Side-chain swaps in an antibody against an Lrp/AsnC ligand binding domain-containing protein

The target was an Lrp/AsnC ligand binding domain-containing protein: MESLEAYILVNTESGKLWKVAEEALKIPGVKMAHAVTGEYDVIAYAEFPSIQDLERIIRVFQLIEGVVRTHTSIAIPTRLSEEH

The starting antibody Fv, with heavy (HC) and light (LC) chains each numbered sequentially, was: VH: QVQLVESGGGVVRPGRSLRLSCAASGFTVSDYHMNWVRQAPGKGLEWVAYIGPIFDETYYRDSVKGRFTISRDDSKNTLYLQMNSLRTEDTAVYYCARDDLDRSDDGIFLAGMDVWGLGTTVTVSS VL: DIVMTQSPLSLSVTPGEPASISCRSSQSLLYLRGKSDLDWYLQKPGHSPQLLIYLASKRASGVPDRFSGSGSGTEYTLKISRVEAEDVGVYYCMQSKQSPYTFGQGTKLEIK

Predicted complex (target, then binder):
Amino acid sequence: MESLEAYILVNTESGKLWKVAEEALKIPGVKMAHAVTGEYDVIAYAEFPSIQDLERIIRVFQLIEGVVRTHTSIAIPTRLSEEH
Amino acid sequence: QVQLVESGGGVVRPGRSLRLSCAASGFTVSDYHMNWVRQAPGKGLEWVAYIGPIFDETYYRDSVKGRFTISRDDSKNTLYLQMNSLRTEDTAVYYCARDDLDRSDDGIFLAGMDVWGLGTTVTVSS
Amino acid sequence: DIVMTQSPLSLSVTPGEPASISCRSSQSLLYLRGKSDLDWYLQKPGHSPQLLIYLASKRASGVPDRFSGSGSGTEYTLKISRVEAEDVGVYYCMQSKQSPYTFGQGTKLEIK
Repeated sequence: MESLEAYILVNTESGKLWKVAEEALKIPGVKMAHAVTGEYDVIAYAEFPSIQDLERIIRVFQLIEGVVRTHTSIAIPTRLSEEH
Repeated sequence: QVQLVESGGGVVRPGRSLRLSCAASGFTVSDYHMNWVRQAPGKGLEWVAYIGPIFDETYYRDSVKGRFTISRDDSKNTLYLQMNSLRTEDTAVYYCARDDLDRSDDGIFLAGMDVWGLGTTVTVSS
Repeated sequence: DIVMTQSPLSLSVTPGEPASISCRSSQSLLYLRGKSDLDWYLQKPGHSPQLLIYLASKRASGVPDRFSGSGSGTEYTLKISRVEAEDVGVYYCMQSKQSPYTFGQGTKLEIK
């Protein structure tokens, strides 16, 4: 069974982005977490077998100290174009 | 000291409304997932609803969806359950409960409902 | 909805002897890293429920080590190695794998 993938985009309280990125890596399913520049402070990447597992991952994020807002995008796999 | 205290229960006729309150002390309600769980007389436990700390994300069991609304007031550190269009099947003791995290060597996990209130009784009868 | 089925529904135990309660789920409760989304609660007579075990096998704070949980997938067990008088009450398993969260029917434990 293939895993589903999602990106979790996080805004944090001032000064908390590095701690939030470190904590995100401890969440089961999270494979990468980076402090980033731009409109978001942390971007995490997660792999999971079901939408129920994603709900659990998001719930844990919501309880991490310093997390203000999350936005989750479920990945649609990129395909090489074979169009005519 | 962490504590949850429910209030607002009573006896009402079917079709009427009631609002339950759950006052928290020792922690901030908006930092946790909060739940309502009920228990009909002589019956087992039944989960009703939860509200999350971010975006006030809410989820309801099907039998109350559209009739019950979970909410909170951060200035009063209080969780609410607005119950509209009450039915006799809604007769129960209503508990509020807090979810927490487990921070262990093998990760960060949800840890179940670690704090429960004392319960408030709702009776819906003709 | 995930249906949770407990057995036995009633249990009478001599103090000092072990007790075992089963819980079956209609769907797998496996989560990630080998954890299962299964809690055990005890409701003592006249009291609110209290958390005993979470993630199928982890004891909540303050719970004596005579309580243990095990199981995976769709079958779970709560064991009490030596039952004491204070252990009387109704035991519930609950799944938190998916909403709505659902409880088993409860198992009433009494002392002989």

Every structure and outcome here was computed, so the comparisons reflect predictions and not measured affinities.

The first variant was HC F55->E + HC D99->Q. The phenylalanine had rested against target R69 and T70, while the aspartate had no stable contact. The pair scored above the start and became the current lead. HC E55 found no steady partner and HC Q99 only grazed target L63, but HC H33 gained a hydrogen bond to the target R59 backbone and HC P53 met L63. LC R33 lost its bond to the target K26 backbone. Neither swap could be credited alone.

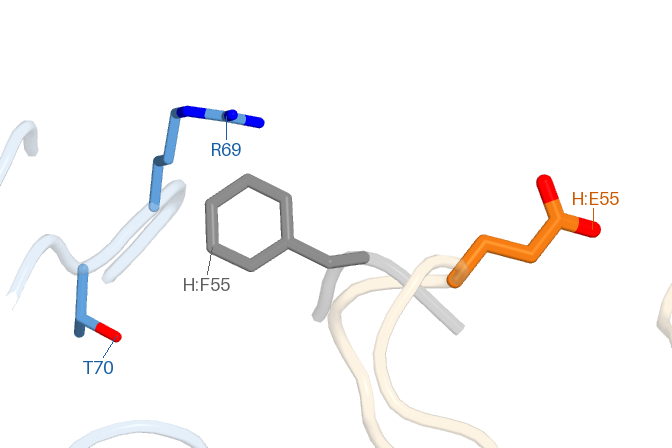
HC F55->E beside target R69 and T70, with the old side chain gray, the new one orange and target residues blue. Each close-up shows one of several predicted models, with close polar atoms joined by dashes; the text counts only contacts that most of the models share.

HC R103->Y replaced an arginine that formed a salt bridge with target E23. The modelled interaction got much weaker. No reliable pose emerged, but tyrosine cannot supply a positive charge, so the missing pairing was a plausible cause.

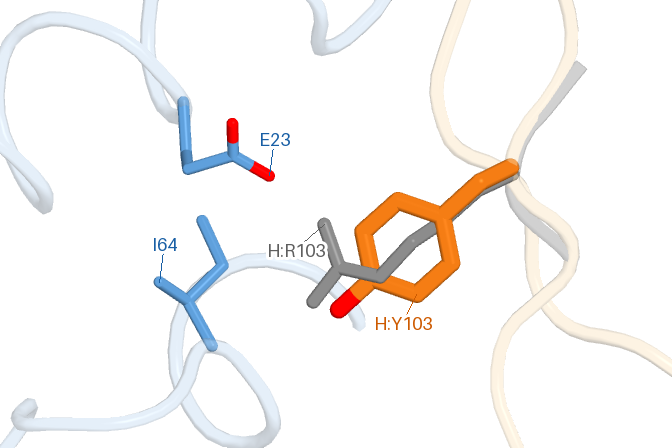
HC R103->Y with target E23 and I64.

HC P53->A changed a proline in CDR-H2 that lay against target Q62 and L63. This swap was predicted to be very helpful and was carried forward. Alanine only brushed those residues, but nearby HC E55 now hydrogen-bonded to both the backbone and side chain of target T70. Removing the rigid ring may have let the loop settle into a better position.

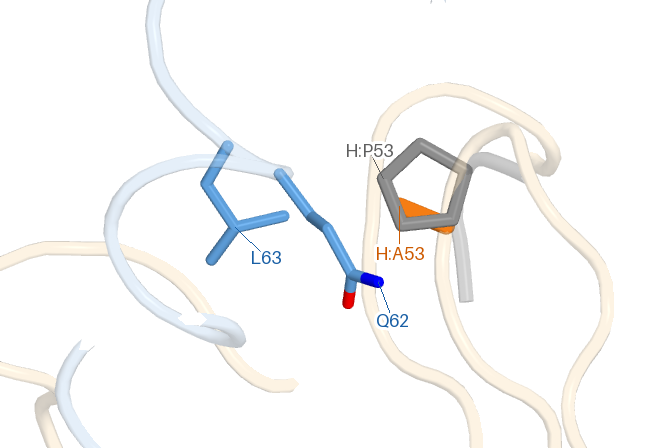
HC P53->A next to target Q62 and L63.

In CDR-L3, LC Y101->N exchanged a tyrosine that hydrogen-bonded to target R59. The variant scored about level with the current lead, which stayed in place. The shorter asparagine made no lasting contact, suggesting that the bond was dispensable.

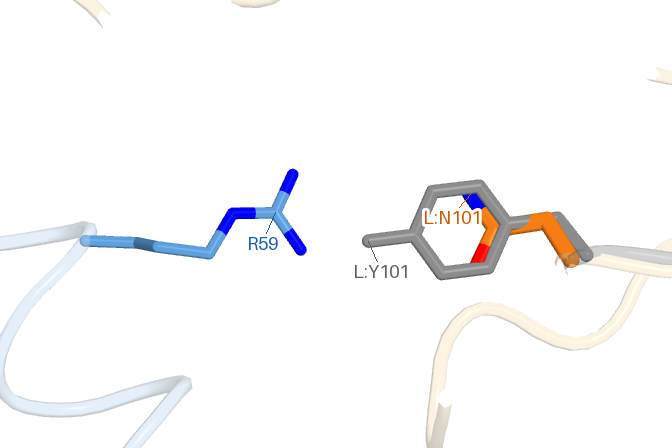
LC Y101->N near target R59.

Next came HC E55->S + LC Y101->F. The glutamate had touched target R69 and bonded to T70, and the tyrosine had bonded to target R59. Together the swaps were predicted to be harmless, but were not kept. Serine just reached target Q62, and phenylalanine skimmed R59. LC S96 also lost its hydrogen bonds to target R56, and LC K97 its salt bridge to target D53. The contacts did not explain why these losses cost so little.

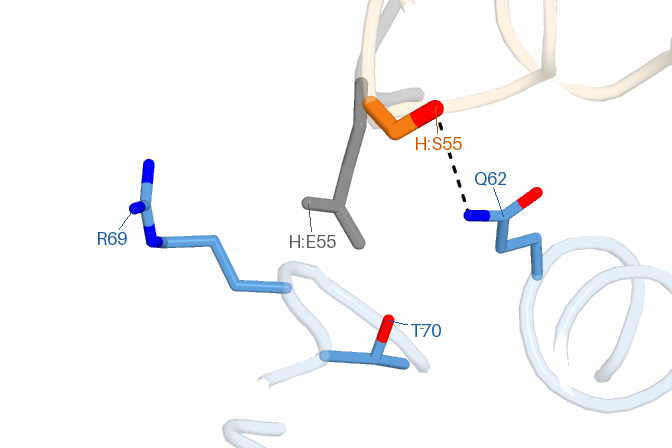
HC E55->S with target Q62, R69 and T70.

HC L110->I + LC Y31->W altered two neighbours of target R56. The leucine had also contacted target R59 and V60, and the tyrosine P28 and D53. The modelled interaction got weaker. Isoleucine no longer reached R56, and tryptophan gave up D53. Although HC L101 picked up target I64, LC S96 lost a bond to R56 and LC K97 its bridge to D53. Either new shape may have fitted less well along this target helix.

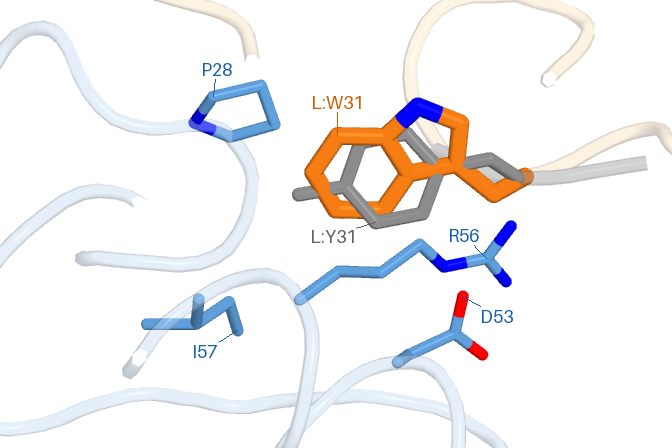
LC Y31->W among target P28, D53, R56 and I57.

LC Y31->H + LC Q98->Y changed the same CDR-L1 tyrosine, set against target P28, D53 and R56, along with a glutamine that grazed target Q52. This variant scored far below the current lead. It could not be placed on the target with confidence. The smaller, more polar histidine may have covered the patch poorly, though the added bulk at LC 98 could also have been responsible.

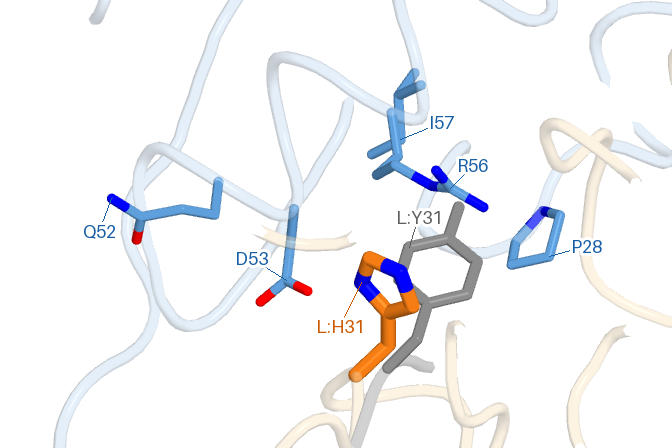
LC Y31->H, laid onto the earlier design's pose, with target P28, Q52, D53, R56 and I57.

In HC T58->K + HC L101->I, the threonine had no regular target contact, while the leucine sat against target V60 and L63. The modelled interaction was essentially unchanged, and neither swap was adopted. Lysine stayed out of the interface and isoleucine kept both contacts, so this hydrophobic patch seemed to accept either isomer.

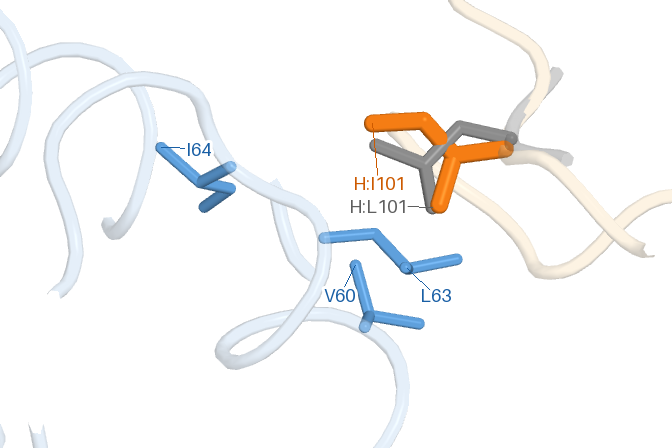
HC L101->I beside target V60, L63 and I64.

HC Y50->L + HC G107->N replaced a tyrosine that leaned on and hydrogen-bonded to target R59, and a glycine in slight contact with target K26. The combination was predicted to be very harmful. Leucine lost hold of R59, and LC S96 dropped a bond to target R56, although asparagine bonded to the K26 backbone and touched target P28. Losing either the tyrosine's reach or the glycine's flexibility in CDR-H3 might have outweighed those gains.

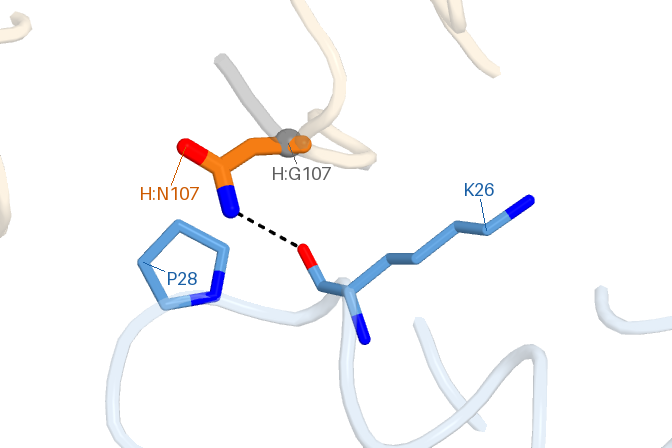
HC G107->N with target K26 and P28.

HC E55->L put a hydrocarbon side chain in place of the glutamate that contacted target R69 and hydrogen-bonded to T70. It scored far below the current lead. Leucine still touched R69 but made no bonds to T70, and LC S96 lost a bond to target R56. Since serine had been tolerated here in a paired swap without bonding to T70, the likelier problem was a greasy group at a polar site.

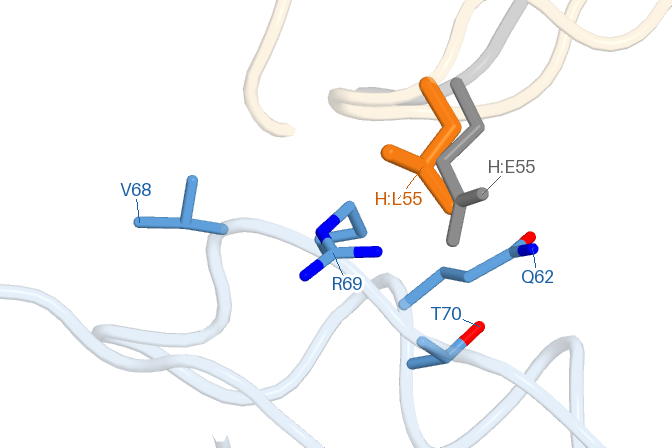
HC E55->L near target Q62, V68, R69 and T70.

HC L101->F + LC S96->R exchanged the leucine on target V60 and L63 and the serine that hydrogen-bonded to target R56. The modelled interaction got much weaker. Phenylalanine kept only L63, and arginine hardly met R56. LC K97 lost its bridge to target D53, and HC R103 came close to the like-charged target K26. The ring may have been too bulky for its patch, or the new arginine may have been repelled by R56.

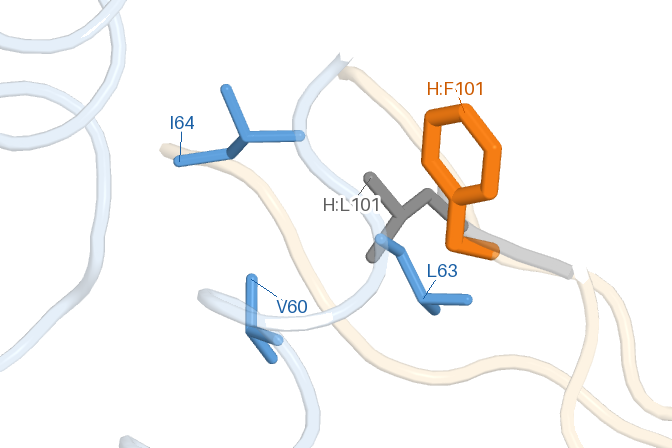
HC L101->F with target V60, L63 and I64.

Back in CDR-H2, HC I54->K changed an isoleucine nestled against target Q62, V67 and V68. The swap was predicted to be harmless, and the current lead was retained. Lysine hydrogen-bonded to the target backbone at Q62, I64 and V67, while HC E55 gained a bond to Q62. These polar contacts apparently made up for the lost hydrophobic packing.

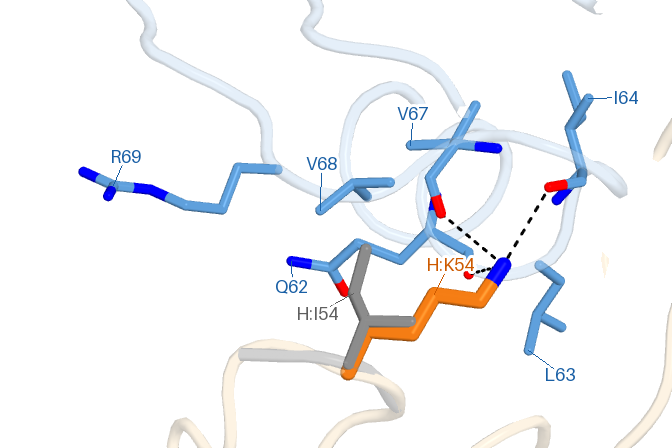
HC I54->K among target Q62, L63, I64, V67, V68 and R69.

LC S96->D + LC K97->R replaced the serine bonded to target R56 and the adjacent lysine paired with target D53. The modelled interaction got stronger, and this variant became the current lead. Aspartate formed salt bridges and backbone hydrogen bonds with both target R56 and R59. Arginine preserved the D53 bridge, bonded to target S50 and lay against Q52. A closer match to the helix's charges probably helped, though the two swaps were not tested apart.

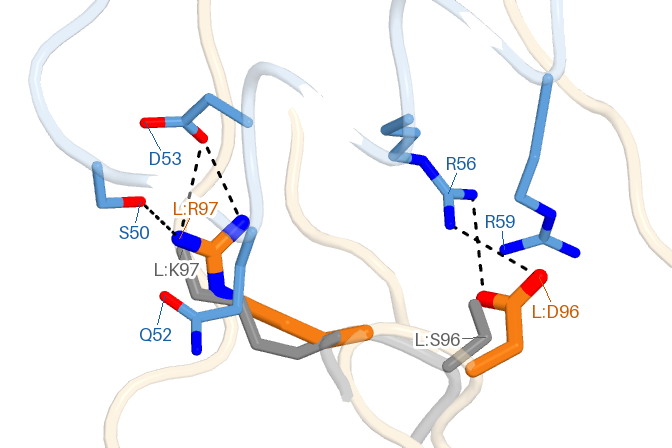
LC S96->D + LC K97->R with target S50, Q52, D53, R56 and R59.

In HC D100->M + HC L110->E, the aspartate had skimmed target L63, while the leucine had covered target R56, R59 and V60. The pair was predicted to be very harmful. Methionine found no lasting partner, and glutamate formed salt bridges to both arginines but left V60. HC Q99 lost its bond to target R59, and HC E55 one to target T70. The new charge pairs may not have repaid the cost of burying an acid at a partly hydrophobic site.

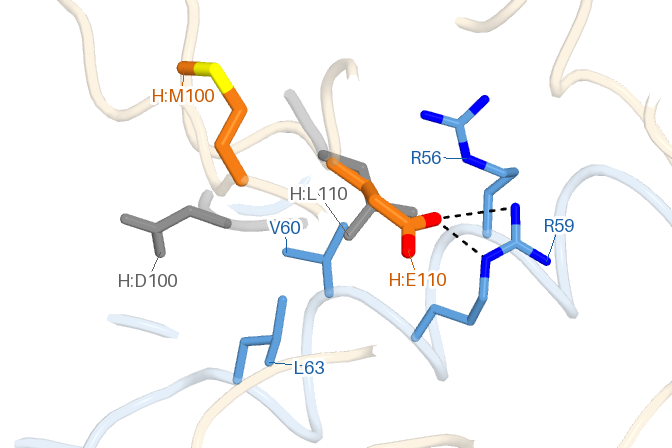
HC D100->M + HC L110->E beside target R56, R59, V60 and L63.

HC Q99->G + HC L110->E combined the same leucine swap with a change to the glutamine bonded to target R59. It scored far below the current lead. Glutamate again bridged both arginines without touching V60, and glycine only grazed target L63. HC E57 lost its bond to target Q62, and LC D96 its backbone bond to target R56. The shared glutamate was the likeliest cause in both variants, although it was never tried alone.

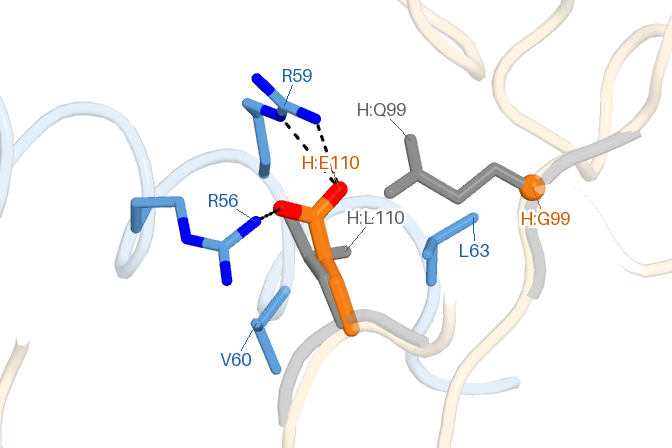
HC Q99->G + HC L110->E near target R56, R59, V60 and L63.

The best design overall scored far above the start and had a confidently predicted interface. It carried HC P53->A + HC F55->E + HC D99->Q + LC S96->D + LC K97->R, and its sequence was: VH: QVQLVESGGGVVRPGRSLRLSCAASGFTVSDYHMNWVRQAPGKGLEWVAYIGAIEDETYYRDSVKGRFTISRDDSKNTLYLQMNSLRTEDTAVYYCARQDLDRSDDGIFLAGMDVWGLGTTVTVSS VL: DIVMTQSPLSLSVTPGEPASISCRSSQSLLYLRGKSDLDWYLQKPGHSPQLLIYLASKRASGVPDRFSGSGSGTEYTLKISRVEAEDVGVYYCMQDRQSPYTFGQGTKLEIK

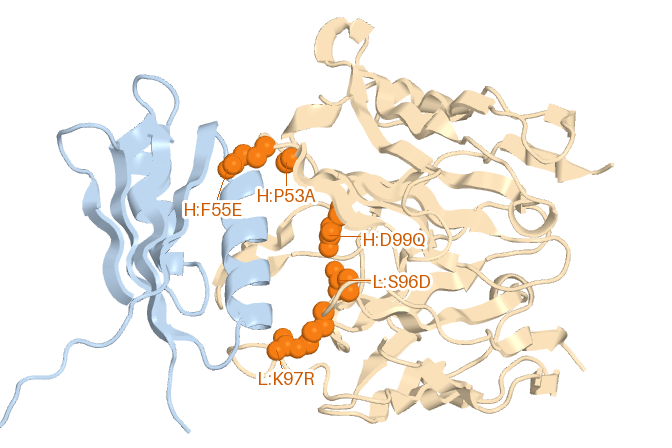
The final complex, with the target pale blue, the binder pale orange and side chains that differ from the start as orange spheres.

The predictions favored a binder that matched both the charged and the hydrophobic parts of the target helix running from Q52 to L63. Acids at LC 37 and 96 faced its arginines, with HC Y50 and HC Q99 also bonding to target R59, while arginines at LC 97 and HC 103 paired with target D53 and E23. For packing, the models preferred leucine at HC 110, leucine or isoleucine at HC 101, and tyrosine at LC 31. CDR-H2 did best with alanine rather than proline at HC 53 and a polar residue at HC 55, whereas HC 54 and LC 101 tolerated change.

The predictions disfavored tyrosine at HC 103 and leucine at HC 55. Paired swaps also argued, less directly, against a positive charge at LC 96, an aromatic ring at HC 101 and an acid at HC 110, even when that acid added salt bridges.